User: How does this nanobody sit on its target, an MmcQ/YjbR family DNA-binding protein from Chloroflexota?

Target: MARATSKQAEQRRARLVTICEALPEVDTTGSQHLNFRVRGKVIAYYLDDHHCDGMIVVSVKTTPALQAMLVEDDPACFSLTPYMAHRGWVSVRIDGRSVDWDKVAALVRASYRLVAPKRLATQLPEA

Starting nanobody: DVQLQASGGGSVQAGGSLRLSCVASQNIFVMFVMGWYRQVPGSQRERVALIFVFATSYAGSVEGRFTISRDNAKNSIYLQMNNLKPEDSAVYYCRAIDYRDYWGQGTQVTVSS

Structure prediction before any mutation:
């Protein structure tokens, strides 16, 4: 019911693609659901109504401590990623009235730093 | 095994300003997030401000009045608190997260009306 419009959802999907593909050697595969990978390893998923749950999320890898903090801090926005939570994955809602894209980008970059080969991770600009 | 040392608390009249500092024993640019929390006796700690590598986030009650910043060269983060209100009185704690969750000792902020 409080879902983003179809046009908003497409704009948000495209914005996520831009964020992810700005990272060194990241590629995108998929259609309704997207996988963002570096050297074959996933850094993020875009999941649109996955398992018919009515939600649109970005799932990223974090650490157990970061995952716990995010979920505690804003449980309406952050949830444990099913089947992957023990590996530090967290899901971020992007289907609400607004999206904090700076935070999404920061979390995507944190996932990249955890997943990518060290030499690629050192190419990321620091704030 | 990261140690965080918070300082800069004190007493101030409503409308005043304070600047909190948190110095880390290790390089802070490796932290995924750092931030400030506060606690009033009998309540749970609440988030005040967080700083990620490229983003900041504030509790609604402090947005526009408080500013979090970081200085990698000094291994420090700061909380500039302007237009302080009695409701801001609390013990303020610094937090840092990499693979572990680190908390500093608190610094008391007291705002009198």
């Amino acid at each position: 019911m409080a879902r983003a419009t179809s046009k908003q959802a497409e704009q948000r999907r495209a914005r996520l693609v831009t964020i992810c593909e700005a990272l060194p050697e990241v590629d995108t595969t998929g259609s309704q659901h997207l996988n963002f990978r570096v050297r074959g390893k996933v850094i993020a998923y875009y999941l649109d109504d996955h398992h018919c749950d009515g939600m649109i999320v970005v799932s990223v890898k974090t650490t157990p401590a970061l995952q716990a903090m995010l979920v505690e801090d804003d449980p309406a926005c952050f949830s444990l990623t099913p089947y992957m939570a023990h590996r530090g994955w967290v899901s971020v809602r992007i289907d609400g009235r607004s999206v904090d894209w700076d935070k999404v980008a920061a979390l995507v970059r944190a996932s990249y730093r955890l997943v990518a080969p060290k030499r690629l991770a050192t190419q990321l600009p620091e704030a | 095994d990261v140690q965080l040392q918070a300082s800069g608390g004190g007493s101030v009249q409503a409308g005043g300003s304070l600047r909190l500092s948190c110095v880390a024993s290790q390089n802070i640019f490796v932290m995924f997030v750092m931030g400030w929390y506060r606690q009033v006796p009998g309540s749970q700690r609440e988030r005040v401000a967080l700083i990620f590598v490229f983003a900041t986030s504030y509790a609604g009650s402090v947005e526009g009045r408080f500013t979090i910043s970081r200085d990698n060269a000094k291994n420090s983060i700061y909380l500039q608190m302007n237009n302080l209100k009695p409701e801001d009185s609390a013990v303020y704690y610094c937090r840092a997260i990499d693979y572990r969750d680190y908390w500093g000792q608190g610094t008391q902020v007291t705002v009198s009306s």

Reply: It lies against a mostly helical surface. Structures and binding effects here are all computed, with no experimental measurements. Numbering is sequential along each chain, not by an antibody scheme.

In CDR1, F32 packs against the target's T63, L66, A110, R113 and L114. CDR2's F52 meets target L70 and A106, CDR3's I97 covers target A65, L66 and M69, and framework R47 forms a salt bridge with target D73.

User: Imagine a mutant with F29M, S57V and I97V. How does its affinity compare?

Reply: Predicted affinity is far lower, with no reliable pose. Binder F29 and S57 only graze the target, so shortening I97 over the target's L66 and M69 is a plausible cause, though untested alone.

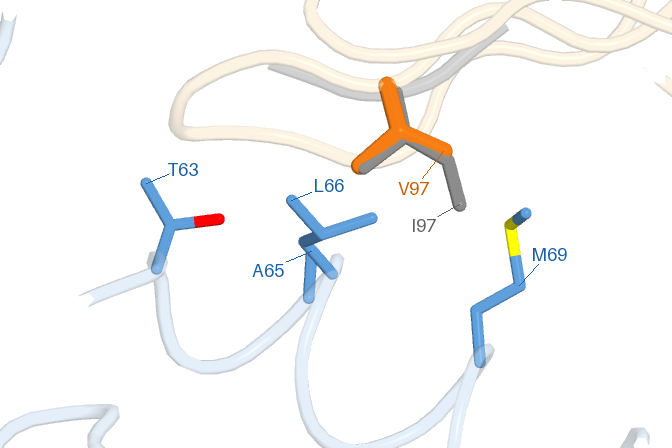
I97V near target A65, L66 and M69, with the old side chain gray, the new orange and target residues blue. These views use one predicted model apiece and draw its polar contacts as dashes; the text follows the consensus of the predictions, so the two can differ.

User: Does F52L push affinity up or down?

Reply: Far down, in the prediction. The CDR2 ring packs on target L70 and A106, and with leucine no convincing pose emerges. This design may depend on that packing.

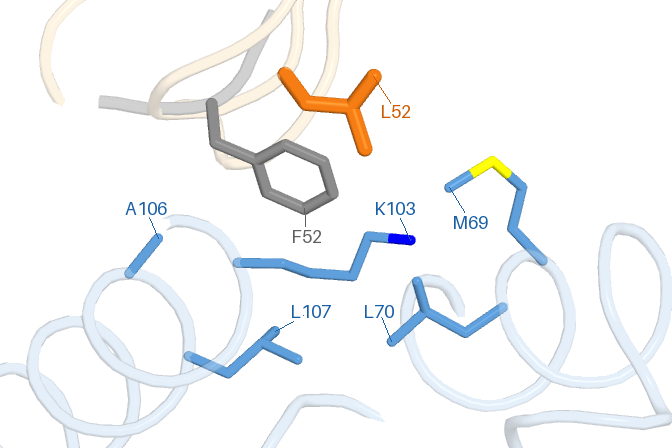
F52L near target L70, A106 and L107.

User: Do F52M, Y99L and R100P reduce affinity?

Reply: Yes, computed affinity falls steeply, and docking is uncertain. The mutant gives up F52's ring and Y99's, which rests on target T63 and L114. Proline could also constrain CDR3.

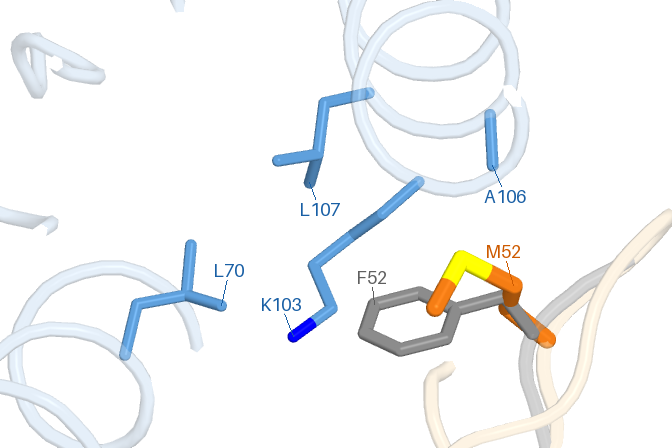
F52M, laid onto the earlier pose, near target L70 and A106.

User: How would V53E, A55F and S57E compare?

Reply: Predicted affinity is higher, making this the running best. In CDR2, E53 and E57 replace glancing contacts with salt bridges to target R109 and K103, while F55 extends packing from target D102 to K103. These gains apparently outweigh E57's proximity to the target's acidic D73 and D100, and F52's loss of L70.

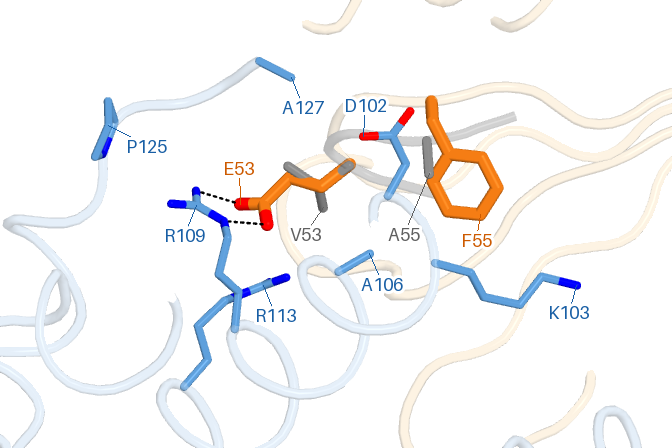
A55F and V53E near target D102, K103 and R109.

User: Up or down with F29S?

Reply: Up, by prediction, so it is carried forward. This CDR1 position loses packing on target E126 and a backbone hydrogen bond to R113, and serine only brushes them. The contacts don't explain the gain.

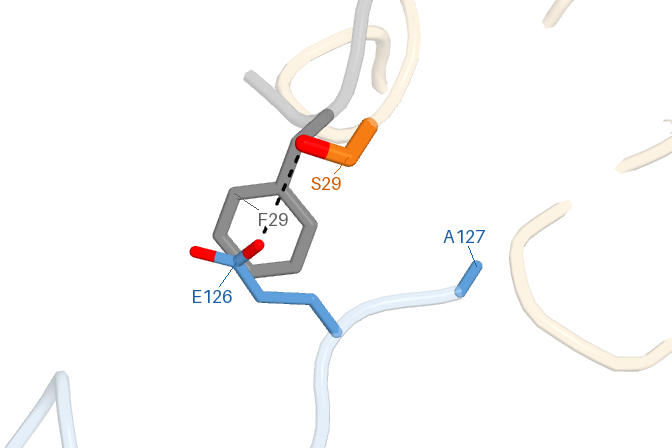
F29S near target E126 and A127.

User: Does R100N reduce affinity?

Reply: No, modelled affinity seems steady, and the running best keeps arginine. Either CDR3 side chain merely skims target A65.

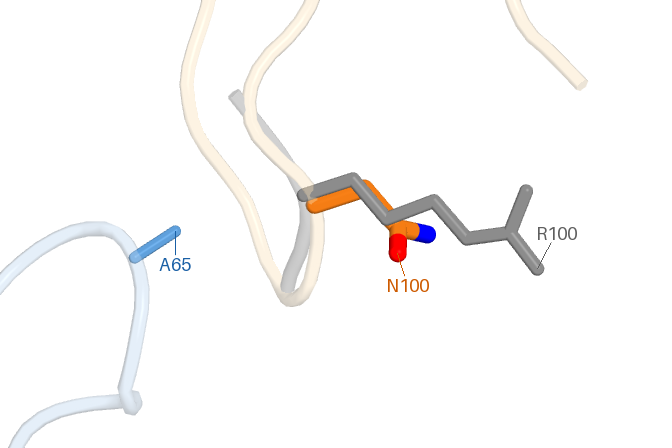
R100N near target A65.

User: Suppose F32L, E53I and D98N are made together. How does that compare?

Reply: Expected affinity is lower. L32 misses target A110 and R113, and I53 trades the salt bridge to target R109 for packing on R113 and E126. N98 keeps the backbone hydrogen bond to target T63. Either loss could contribute.

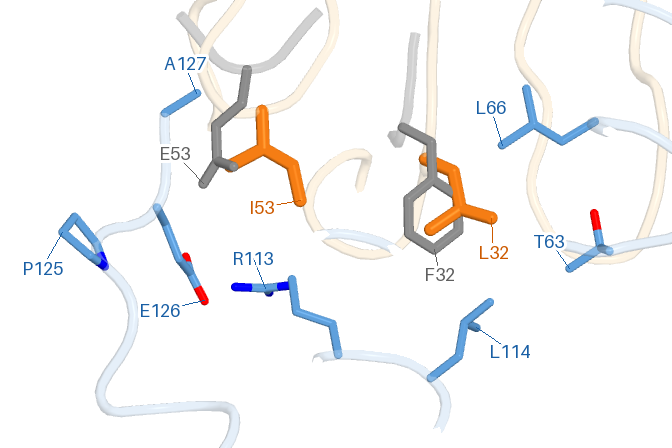
F32L and E53I near target L66, R113 and E126.

User: Which way does F55E move affinity?

Reply: Sharply down, as computed. The ring spans target D100, D102 and K103, whereas glutamate reaches only D102. It probably both loses packing and brings negative charge to an acidic patch.

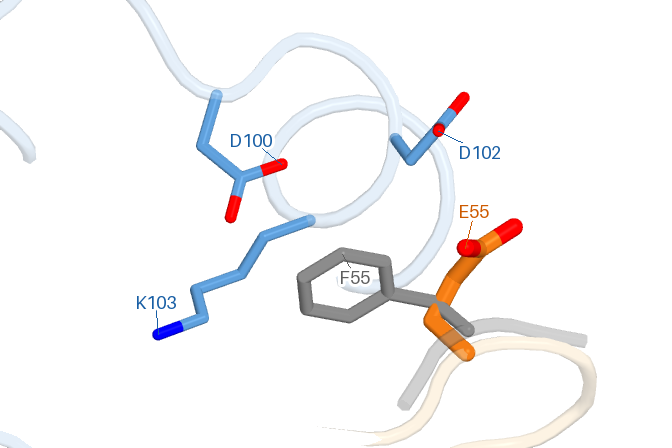
F55E near target D100, D102 and K103.

User: Do L50A, F52W and Y99V weaken binding?

Reply: Yes, predicted binding weakens. W52 spreads onto target L66, M69, L107 and A110, and A50 meets M69. But the pose shifts, V99 has no lasting contact, and binder F32 leaves target T63, L66 and A110. The added bulk may displace existing packing.

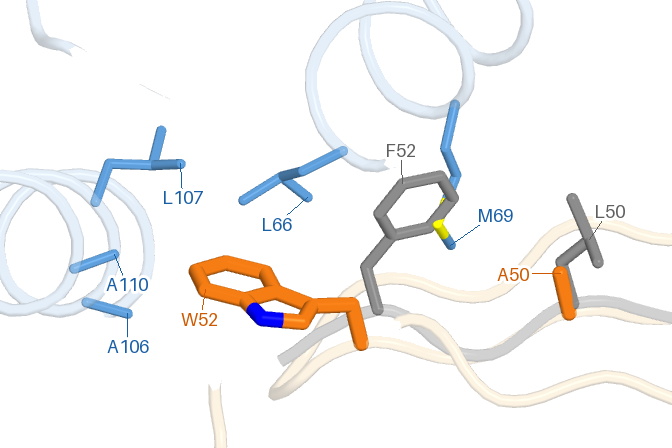
F52W and L50A near target L66, M69 and A110, with the old binder laid onto the new pose.

User: Picture the running best with only V33A. How does it compare?

Reply: Modelled affinity is higher, and the mutation stays. This CDR1 position mostly gives up target M69, but binder Y37 gains a hydrogen bond to target D73, F52 reaches L66, and S29's backbone bonds to R113. The smaller side chain may let its neighbours settle closer.

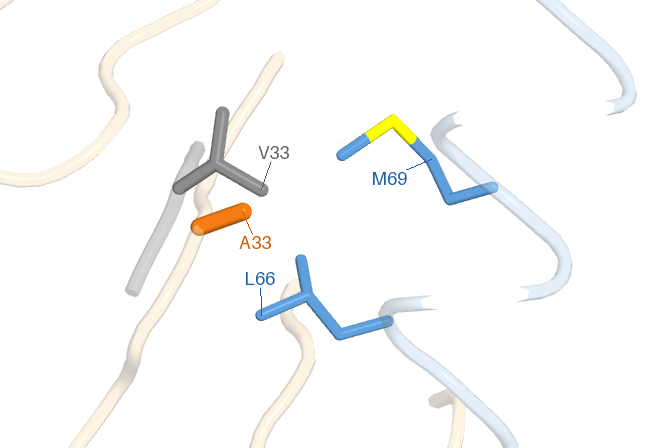
V33A near target L66 and M69.

User: Does D98V send affinity up or down?

Reply: The prediction is far down. The backbone bond to target T63 survives, but binder V30 and F32 lose target R113, and E53 loses packing on R109. The effect looks indirect, perhaps through CDR3's shape.

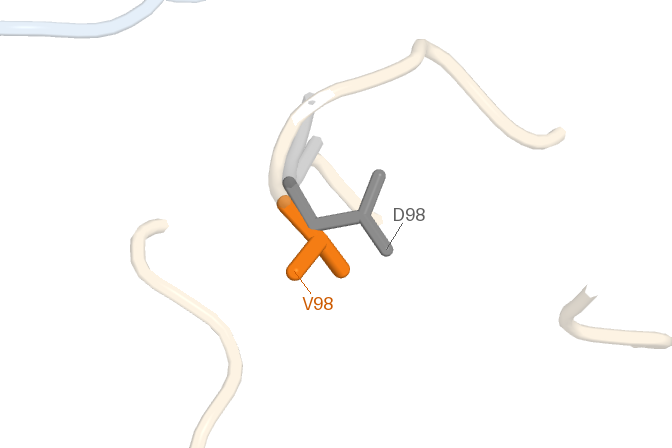
D98V, with no target residue close enough to draw.

User: Does F32L alone reduce affinity?

Reply: Yes, computed affinity decreases. Leucine keeps target T63, L66 and L114 but misses A110 and R113, and binder S29 and V30 lose their backbone bonds to R113. The ring's reach seems to steady CDR1.

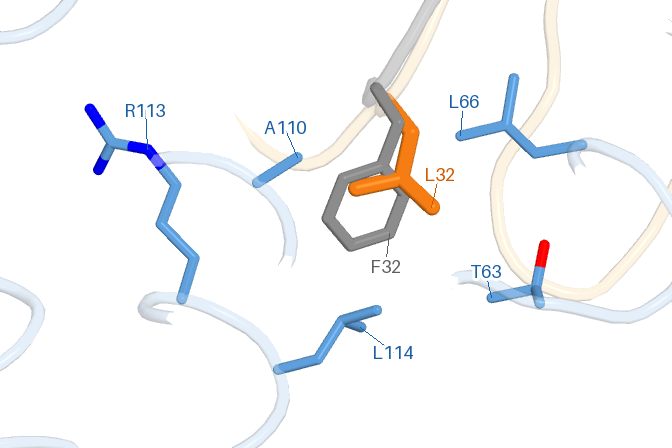
F32L near target L66, A110, R113 and L114.

User: How does a mutant with F32Y, E57D and R100Y compare?

Reply: Its predicted affinity is lower. Y32 keeps phenylalanine's partners, and Y100 still only grazes target A65. The shorter D57 loses the salt bridge to target K103, a possible cause, although the new hydroxyl at 32 could also cost something.

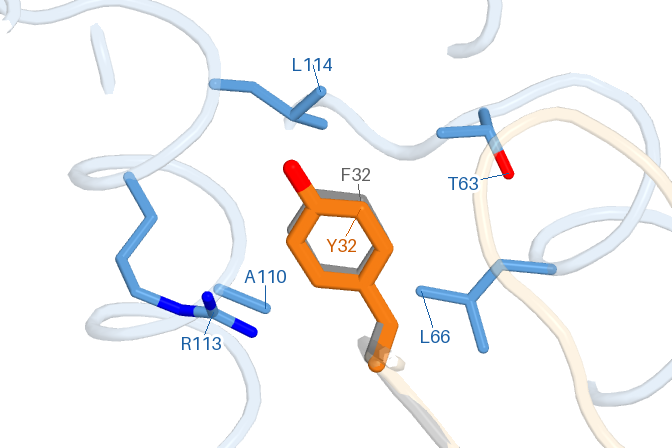
F32Y near target L66, A110 and L114.

User: Up or down for F52S?

Reply: Steeply down in the model, with no dependable pose. F52 now packs on target L66, A106, L107 and A110, a nonpolar patch that small, polar serine probably cannot fill.

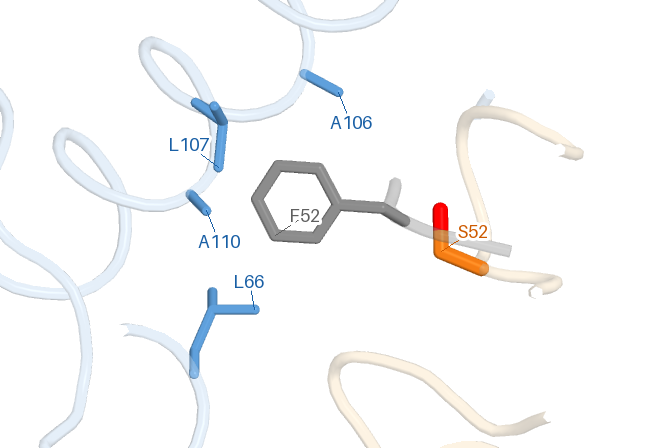
F52S near target L66, A106, L107 and A110.

User: Do V30N, F52L and F54D reduce affinity?

Reply: No, predicted affinity increases, giving a new running best. N30 keeps the backbone bond to target R113, and L52 retains L66, A106 and L107. D54 keeps target A127 but drops R109 and E126, though its charge may suit the nearby arginines. No single mutation can be credited. F52L alone fares badly in the starting design, so its surroundings appear to matter.

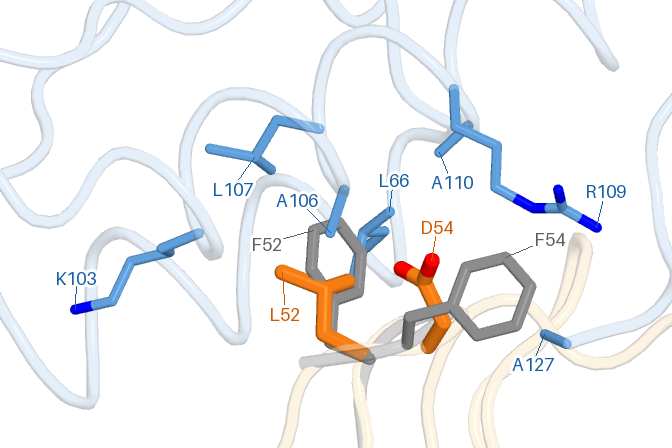
F52L and F54D near target L66, L107 and A127.

User: Imagine F32N, R95W and Y99G. What happens to affinity?

Reply: It is predicted to be far lower, and no placement is trustworthy. The rings at 32 and 99 that cover target T63 and L114 are gone, as is the charge CDR3's R95 now pairs with target D73. Any of these might be responsible.

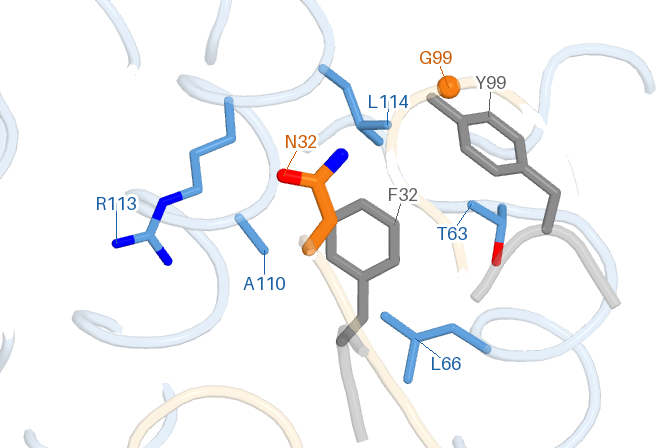
F32N and Y99G near target T63, L66 and L114.

User: Which direction for E57R, R95M and I97W?

Reply: Far down, computationally, without a settled pose. The mutations remove the acid facing target K103 and a base facing D73, and tryptophan may crowd I97's place against target A65, L66 and M69.

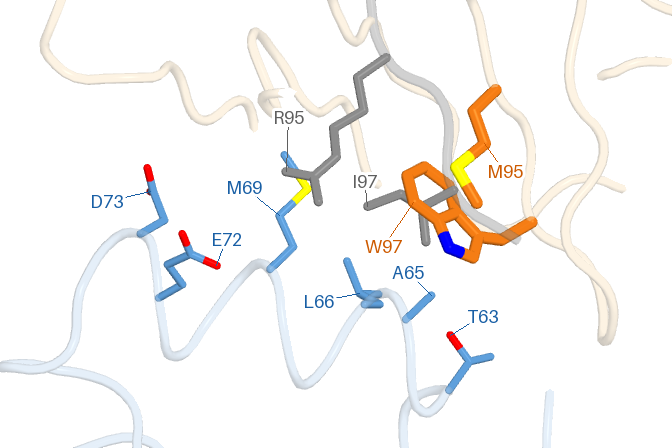
I97W and R95M near target L66, M69 and D73.

User: Does D98Y reduce affinity?

Reply: Yes, expected affinity drops. Tyrosine keeps the backbone bond to target T63 and adds packing there, but binder F32 loses target T63, L66 and A110. As with valine, replacing aspartate seems to disturb F32.

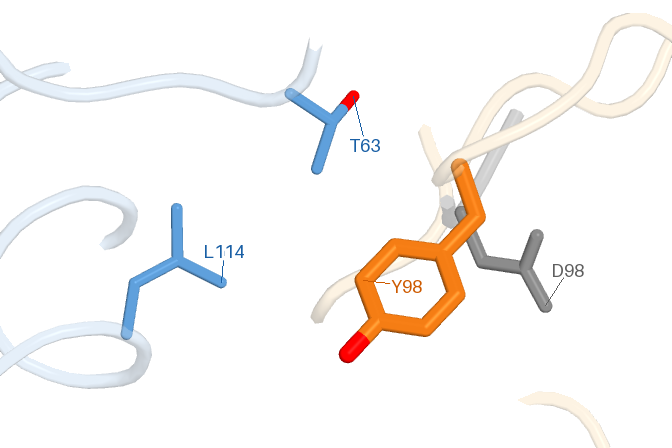
D98Y near target T63 and L114.

User: Which design is best overall, and what does this target want?

Reply: The best carries F29S, V30N, V33A, F52L, V53E, F54D, A55F and S57E, and is predicted to bind far better than the start.

Final nanobody: DVQLQASGGGSVQAGGSLRLSCVASQNISNMFAMGWYRQVPGSQRERVALILEDFTEYAGSVEGRFTISRDNAKNSIYLQMNNLKPEDSAVYYCRAIDYRDYWGQGTQVTVSS

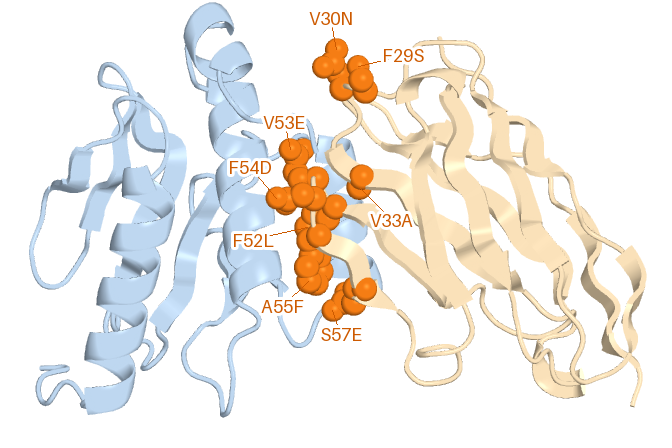
The final complex, with the target pale blue, the binder pale orange and mutated side chains as orange spheres.

The predictions favor a nonpolar core: phenylalanine at binder position 32 against target L66, A110 and L114, phenylalanine or, in the final context, leucine at 52 against A106 and L107, and an aromatic ring at 55 over D102 and K103. I97 and Y99 also pack steadily, though neither is tested alone.

Around that core they favor complementary charges, with binder E53 facing target R109 and R113, E57 facing K103, and R47 and R95 facing D73. Small residues suit binder positions 29 and 33, and aspartate suits 98. They disfavor shrinking 32, serine at 52, glutamate at 55, and valine or tyrosine at 98.